The target is a glutaredoxin from Euryarchaeota.

Target sequence: MSLKDEMDFELRHVDGEIETDAVLFALSTCGWCKQTRMYLEMEEISYDYVYVDLTEGEEREKILAVLDKYNPDQSFPTLVLNDGKDVILGFEEEEIEAAVARA

Starting minibinder sequence: GGESFSEEEIEELFREIQPLMNEFVNDDLDEEKLKKVMEKASPEIKEVLEKMLKLYKSKKYSPEDIEEIFEEMVEKLKELKRR

The predicted pose of the binder on its target:
């Protein structure tokens, strides 16, 4: 199944000329999360994101369950793309560039 | 006419703004570094940096305020890149 089929919760979509299935798990209070978003947007890489700290209840539980599958440490940011084959932890521009090239 | 920035100058500005954004989110903004970046920024980007500094000094800013600054900053950097 595609990566997006696992996301039984609302995501914010950001358009970009380079279309990807990237999903960013983030916190609204996380500086590295903002750096990651800024890089993606400046490079015109499309992605979806969610600010987990702004969710609650069942929605948050669903989000954390999916995050746990890809990153058991549940650290932020976590960027998942290429049908879950690429998982990037923290703000890592070179890793993002390489994963997008594989997309 | 007006202000013209090379691709290299825009990239340098972006690389200087990224850590300022991180610092702003973490409530640990280096005001001297921010002011130096303002000196080389376009008027539109300087205006966003001034809003960031004002919010930071107020000590009464929310995640939504940070998101607004982020969105404005990305918008203005993209506009500069397209000139």
């Amino acid at each position: 199944m595609s990566l997006k089929d696992e996301m039984d919760f609302e995501l914010r979509h950001v358009d970009g000329e380079i279309e990807t299935d990237a999903v960013l798990f983030a916190l609204s209070t996380c500086g590295w999360c903002k750096q990651t978003r800024m890089y993606l947007e400046m490079e015109e890489i499309s992605y979806d994101y969610v600010y987990v700290d702004l969710t609650e209840g069942e929605e948050r539980e669903k989000i954390l369950a999916v995050l746990d599958k890809y990153n058991p440490d549940q650290s932020f940011p976590t960027l998942v793309l290429n049908d879950g084959k690429d998982v990037i932890l923290g703000f890592e521009e070179e890793e993002i560039e390489a994963a997008v090239a594989r997309a | 006419g007006g202000e013209s920035f090379s691709e290299e100058e825009i990239e340098e500005l972006f690389r200087e703004i990224q850590p300022l954004m991180n610092e702003f989110v973490n409530d640990d903004l280096d005001e001297e570094k921010l002011k130096k970046v303002m000196e080389k920024a376009s008027p539109e980007i300087k205006e966003v940096l001034e809003k960031m500094l004002k919010l930071y000094k107020s000590k009464k800013y929310s995640p939504e305020d940070i998101e607004e600054i982020f969105e404005e900053m990305v918008e203005k950097l993209k506009e500069l890149k397209r000139r």

All structures and effects described here come from computation, and none from experiment.

The first design changes the binder's glutamate 67 to tyrosine. Glu67, in helix 4, forms salt bridges with the target's Lys34 and Arg37 and a hydrogen bond with its Tyr51. The design is predicted to bind far worse, and the starting sequence remains the parent. No reliable complex emerges, probably because a bulky, neutral ring cannot stand in for a carboxylate beside these positive charges.

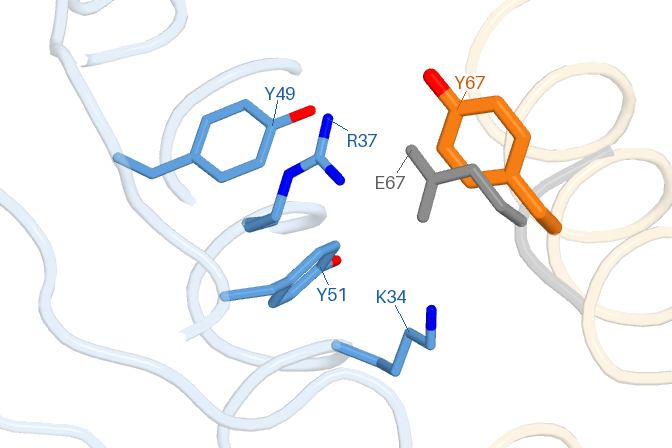
Glutamate 67 to tyrosine near Lys34, Arg37 and Tyr51, with the old side chain gray, the new one orange and target residues blue. Dashes in these pictures mark polar contacts in a single prediction; only those that persist from model to model count as bonds in the text.

The next replacement is phenylalanine 14 to tryptophan, in binder helix 1, where Phe14 rests against the target's Met38 and Met42. This design outperforms the parent in silico and takes its place. Trp14 keeps those contacts and also reaches the target's Tyr39, suggesting that the larger ring covers this hydrophobic patch more fully.

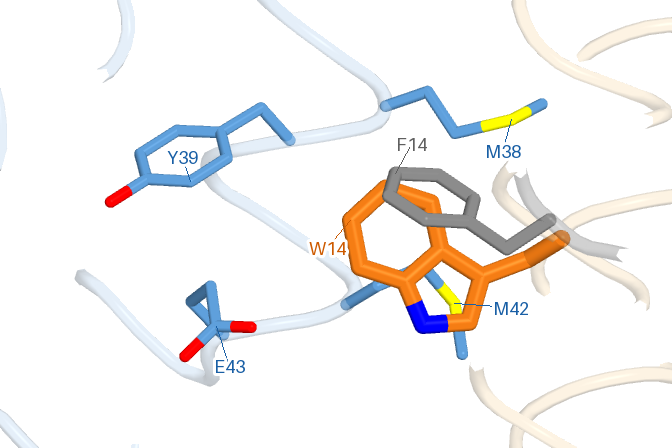
Phenylalanine 14 to tryptophan, with target Met38, Tyr39 and Met42.

Another design combines isoleucine 17 to glutamate, glutamine 18 to threonine and valine 25 to alanine, all in helix 1. Ile17 contacts the target's Met38. Gln18 hydrogen-bonds to the backbone of target Gln35 and lies against that residue, Met38 and Phe91, while Val25 covers the target's Thr29, Cys30, Gly31 and Lys34. The combination is computed to be highly unfavorable and is discarded. Glu17 finds no lasting partner, Thr18 touches Lys34 and Gln35 without the hydrogen bond, and Ala25 only grazes Lys34. Any of these losses could contribute.

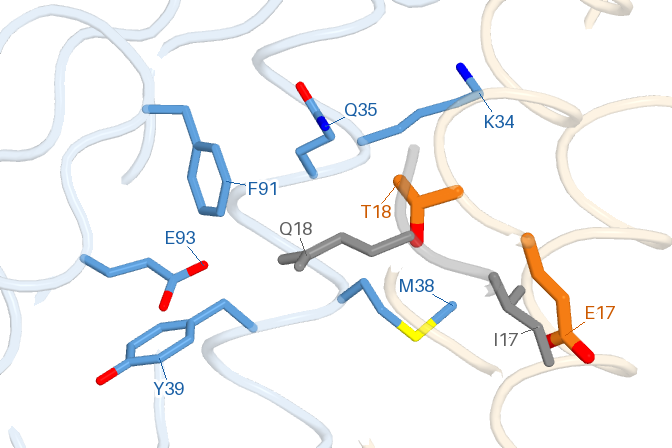
Glutamine 18 to threonine and isoleucine 17 to glutamate, near target Lys34, Gln35, Met38 and Phe91.

Glutamine 18 to arginine is then tested alone, at the same site beside the target's Gln35, Met38 and Phe91. Predicted binding is much worse, so Gln18 stays. The complex cannot be modelled with confidence; the longer, charged side chain may fit poorly where the neutral amide meets the target backbone.

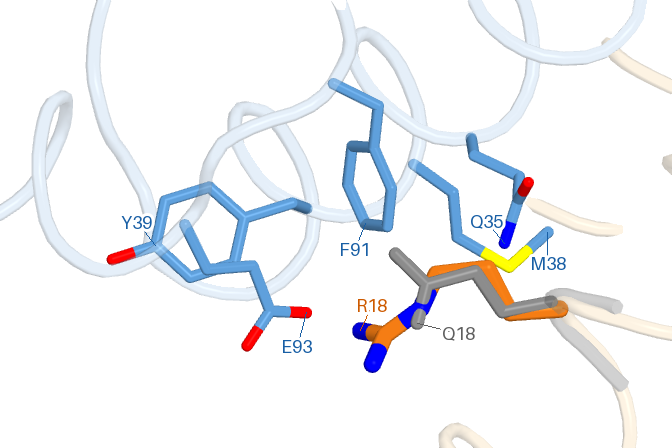
Glutamine 18 to arginine, laid onto the parent's pose near target Gln35, Met38 and Phe91.

Tryptophan 14 to alanine comes together with asparagine 22 to phenylalanine and glutamate 67 to phenylalanine. Trp14 and Glu67 hold the hydrophobic and charged sites already described, and Asn22 contacts the target's Gly31 and hydrogen-bonds to its Gln35. The design greatly underperforms in silico and is dropped. With no trustworthy pose, the causes cannot be separated, although an aromatic ring at 67 echoes the first design and alanine offers little to the methionine patch.

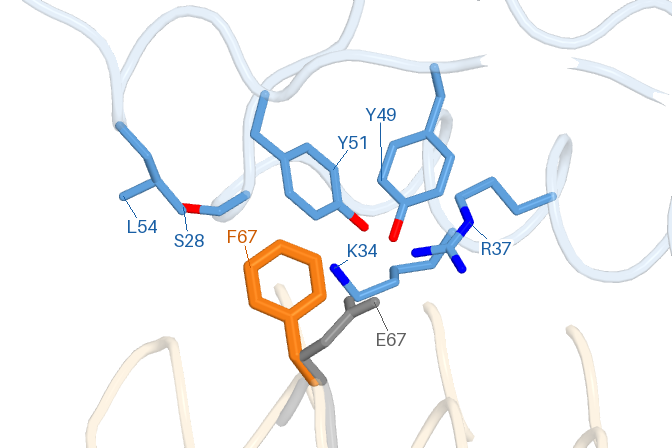
Glutamate 67 to phenylalanine, laid onto the parent's pose near target Lys34, Arg37 and Tyr51.

The following design changes tryptophan 14 to phenylalanine, glutamine 18 to methionine and leucine 77 to phenylalanine. The first two meet the target around Met38, and Leu77, in helix 4, leans on target Met42. The set is predicted to be strongly deleterious, and the parent stands. Phe14 still contacts Met38, Tyr39 and Met42, and Phe77 still contacts Met42. Met18 adds Tyr39 but cannot supply the hydrogen bond to the Gln35 backbone, one plausible cost among the three replacements.

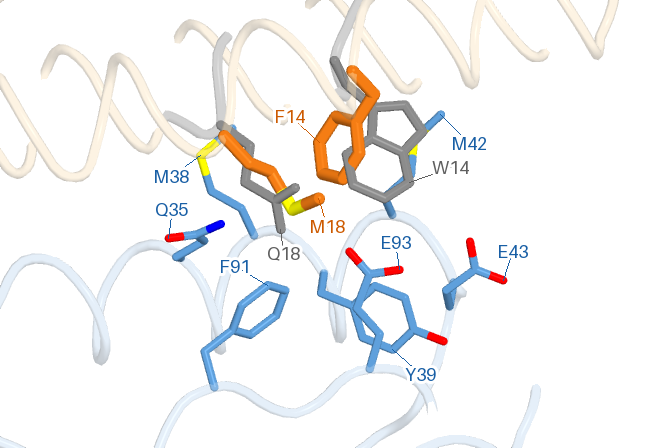
Glutamine 18 to methionine and tryptophan 14 to phenylalanine, with target Gln35, Met38, Tyr39, Met42 and Phe91.

Next come tryptophan 14 to leucine, arginine 15 to tyrosine and phenylalanine 70 to aspartate. Alongside Trp14 and its patch, Arg15 forms a salt bridge with the target's Glu93, while Phe70, in helix 4, lies across target Lys34, Arg37 and Met38. This design is expected to bind far worse and is set aside. Its placement on the target is uncertain. Removing an ion pair along with the rings at 14 and 70 probably strips away too much of the interface.

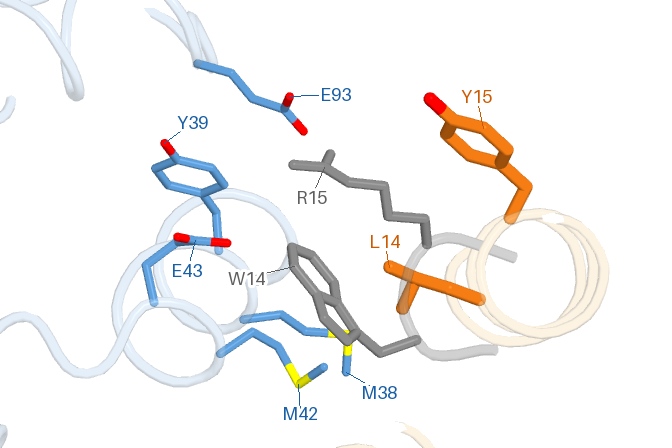
Tryptophan 14 to leucine and arginine 15 to tyrosine, near target Met38, Tyr39, Met42 and Glu93.

Valine 74 to isoleucine adds a single carbon to a helix 4 residue that touches the target's Glu41. The replacement is computed to be very unfavorable in this parent, which keeps Val74. Ile74 reaches Met38 as well as Glu41, while the binder's Ile17 and Gln18 lose Met38 and the Gln18 hydrogen bond is rearranged. These shifts do not clearly explain so large an effect.

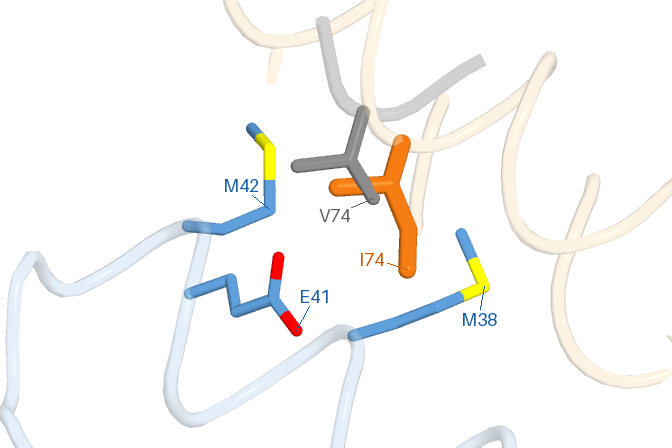
Valine 74 to isoleucine, with target Met38, Glu41 and Met42.

The neighboring replacement, methionine 73 to glutamate, alters a residue that only brushes the target's Met38. Predicted binding falls sharply, and the design is rejected. The binder adopts a different pose, with Glu73 against target Met42 and close to the like-charged Glu93. A carboxylate may be poorly tolerated beside the hydrophobic center of the interface.

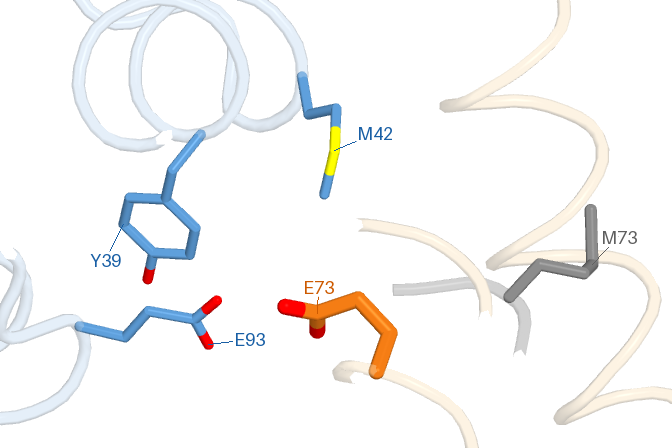
Methionine 73 to glutamate, with the old binder laid onto the new pose near target Tyr39, Met42 and Glu93.

A further design introduces isoleucine 17 to phenylalanine, isoleucine 66 to tryptophan and leucine 77 to tyrosine. Ile17 and Leu77 contact the target's Met38 and Met42, respectively, and Ile66 lightly touches its Lys34. In silico, the design underperforms by a wide margin and is not kept. Phe17 retains Met38 and Trp66 reaches Thr29, but Tyr77 has no stable contact. Trp14 also loses the target's Tyr39 and Gln18 its bond to the Gln35 backbone, so the added bulk may disturb the existing fit.

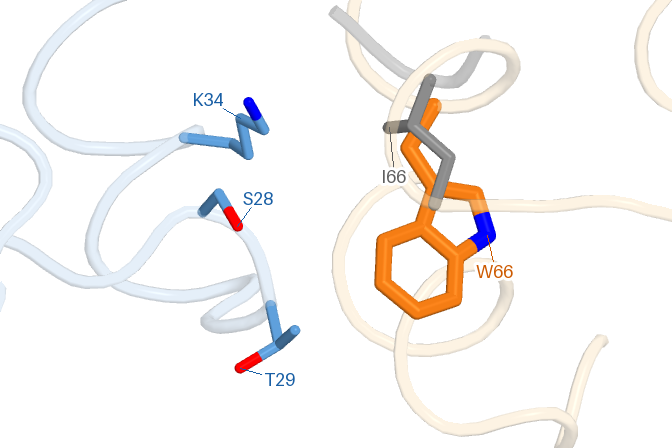
Isoleucine 66 to tryptophan, with target Ser28, Thr29 and Lys34.

Arginine 15 to methionine is combined with proline 63 to threonine and methionine 73 to glycine. Arg15 pairs with the target's Glu93, whereas Pro63 just skims the target loop at Ser28 and Thr29, and Met73 skims Met38. The result is predicted to be highly deleterious, leaving the parent unchanged. Thr63 remains marginal, and neither Met15 nor Gly73 holds a target contact. The lost salt bridge may matter, as may placing flexible glycine within helix 4.

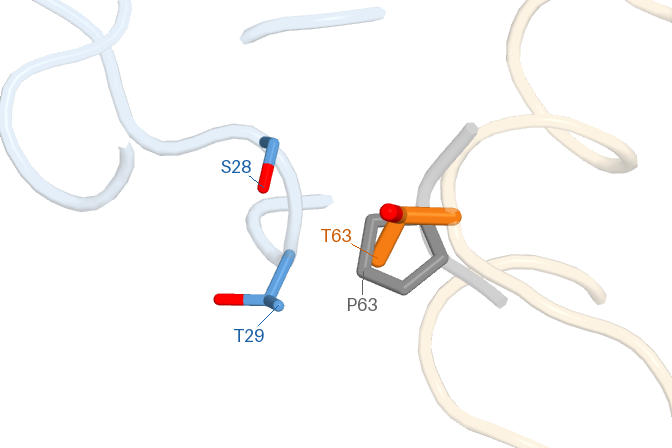
Proline 63 to threonine, beside target Ser28 and Thr29.

Another combination is tryptophan 14 to valine, methionine 21 to lysine and phenylalanine 70 to glutamate. All three original residues touch the target's Met38, Trp14 and Phe70 as part of broader contacts and Met21 only faintly. The design is predicted to bind much worse and goes no further. No dependable pose is found. Shrinking residue 14 while adding charges around Met38 probably leaves that nonpolar side chain without suitable partners.

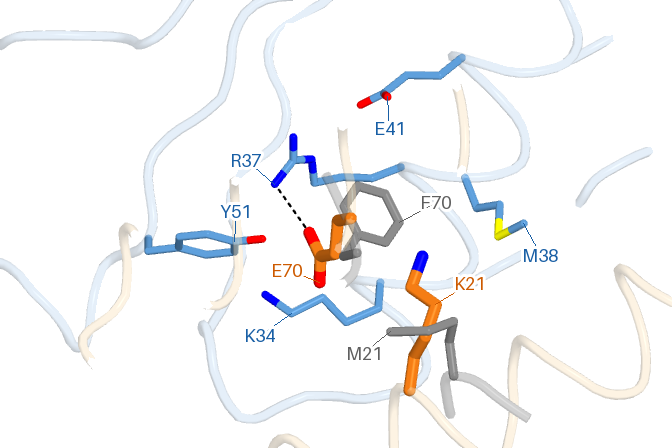
Phenylalanine 70 to glutamate and methionine 21 to lysine, near target Lys34, Arg37, Met38 and Glu41.

The next design carries asparagine 22 to threonine, lysine 81 to valine and arginine 82 to tyrosine. Asn22 meets the target's Gly31 and Gln35. At the end of helix 4, Lys81 hydrogen-bonds to the backbone of target Met42 and Arg82 pairs with target Glu44. The computed effect is strongly unfavorable, and the parent is retained. Thr22 preserves the asparagine's contacts and adds a hydrogen bond to the Gly31 backbone, but Val81 loses its partner and Tyr82 merely rests against Glu44. The missing basic residues may be responsible, although the binder's Lys78 gains a salt bridge with Glu44.

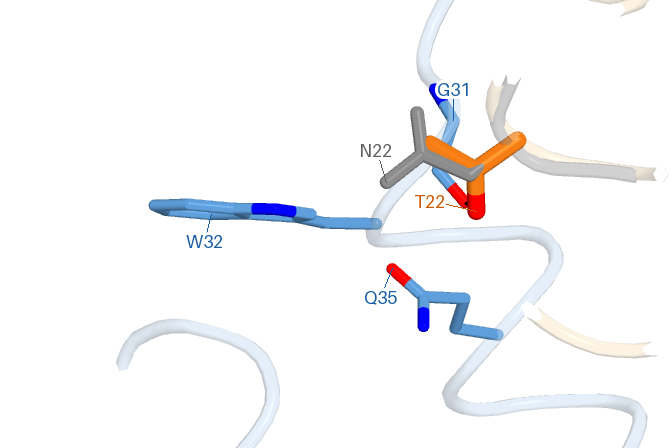
Asparagine 22 to threonine, with target Gly31, Trp32 and Gln35.

Proline 19 to alanine is tested with asparagine 22 to glycine and methionine 73 to leucine. Pro19 grazes the target's Gln35, Asn22 hydrogen-bonds to it, and Met73 grazes Met38. This design is predicted to bind better and becomes the parent. The new residues hardly engage the target, but the binder's Asn26 now hydrogen-bonds to the Gly31 backbone and its Pro63 settles against Ser28. Removing a proline may regularize helix 1, and glycine may allow a closer approach, though no replacement can be credited individually.

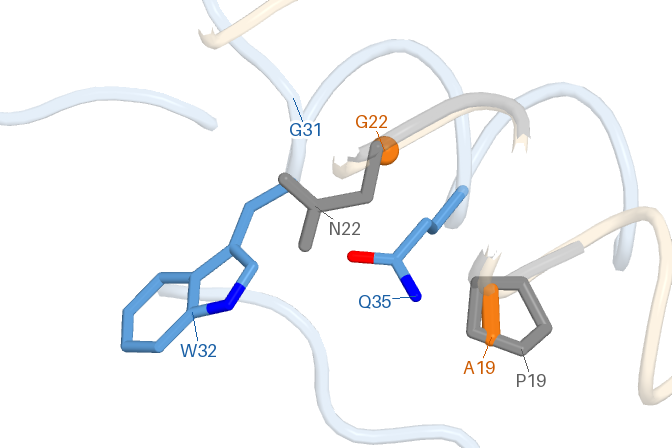
Asparagine 22 to glycine and proline 19 to alanine, near target Gly31, Trp32 and Gln35.

On this parent, the replacements are tryptophan 14 to phenylalanine, asparagine 26 to aspartate and valine 74 to isoleucine. Trp14 covers the target's Met38, Tyr39 and Met42, Asn26 bonds to its Gly31 backbone, and Val74 now only brushes Met38, Glu41 and Met42. The combination is predicted to be roughly neutral and is not adopted. Phe14 gives up Tyr39, Asp26 keeps the hydrogen bond, and Ile74 contacts the valine's neighbors more firmly. A loss at 14 and a gain at 74 may cancel.

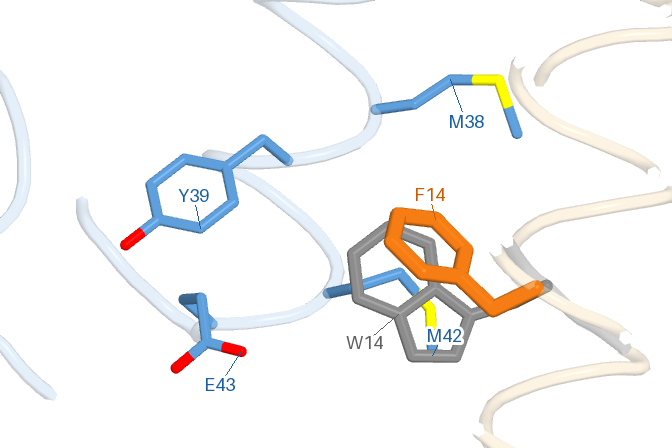
Tryptophan 14 to phenylalanine, with target Met38, Tyr39 and Met42.

Proline 63 to valine is then joined with phenylalanine 70 to histidine and valine 74 to isoleucine. Pro63 contacts the target's Ser28, Phe70 spans its Lys34, Arg37, Met38 and Glu41, and Val74 sits loosely by Met38, Glu41 and Met42. The design outperforms its parent in silico, and all three replacements are kept. Val63 contacts both Ser28 and Leu54. His70 gives up Met38 but hydrogen-bonds to Lys34 and Glu41, while Ile74 fills in against Met38, Glu41 and Met42. A polar ring plausibly suits the charged surface, with isoleucine covering the methionines. The individual contributions are unresolved, and the mixed results with Ile74 suggest that its effect depends on its surroundings.

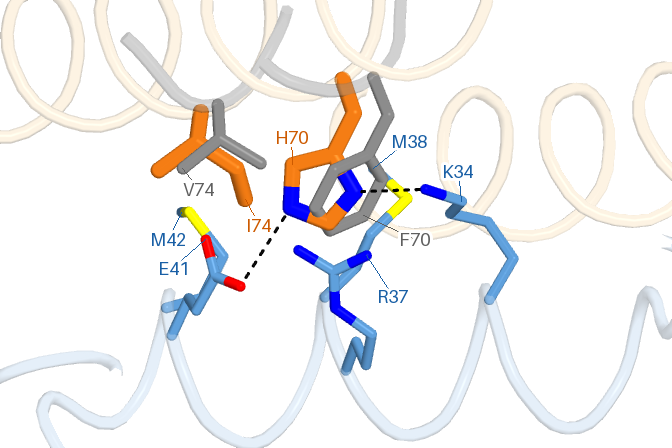
Phenylalanine 70 to histidine and valine 74 to isoleucine, with target Lys34, Arg37, Met38, Glu41 and Met42.

This design is the best overall and is predicted to bind far better than the start, with a confidently modelled interface. It carries Trp14, Ala19, Gly22, Val63, His70, Leu73 and Ile74.

Final sequence: GGESFSEEEIEELWREIQALMGEFVNDDLDEEKLKKVMEKASPEIKEVLEKMLKLYKSKKYSVEDIEEIHEELIEKLKELKRR

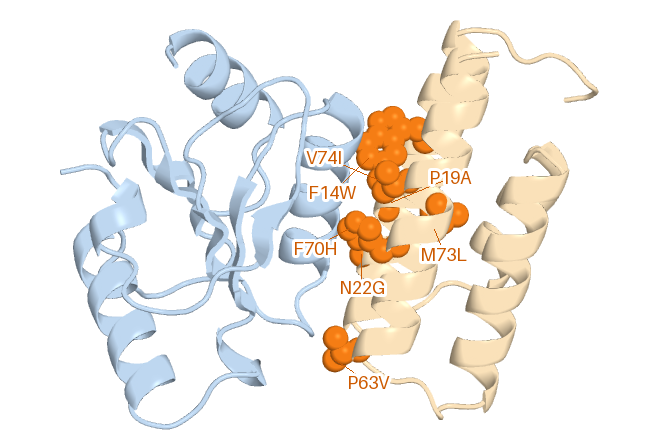
The final complex, with the target pale blue, the binder pale orange and the side chains that differ from the start as orange spheres.

The predictions favor a binder whose helices 1 and 4 cover the target's Met38, Tyr39 and Met42 with hydrophobic side chains. A large aromatic residue, preferably tryptophan, suits binder position 14, supported by Met21, Leu77 and, in the final setting, Ile74. Small nonpolar residues serve at the edge, with Val25 against the target's Thr29 to Gly31 and Lys34, and Val63 against its Ser28 and Leu54.

Around this center, the favored designs match the target's polar groups. Binder Glu67 pairs with Lys34 and Arg37, Arg15 with Glu93, and Lys78 with Glu44. Gln18 and Asn26 hydrogen-bond to the target backbone at Gln35 and Gly31, and His70 offers a ring that bonds to Lys34 and Glu41. Single replacements argue against tyrosine at 67, arginine at 18 and glutamate at 73. With less certainty, the combined designs argue against small residues at 14, acidic residues at 70, extra bulk at 17, 66 and 77, and removal of the positive charges at 15, 81 and 82.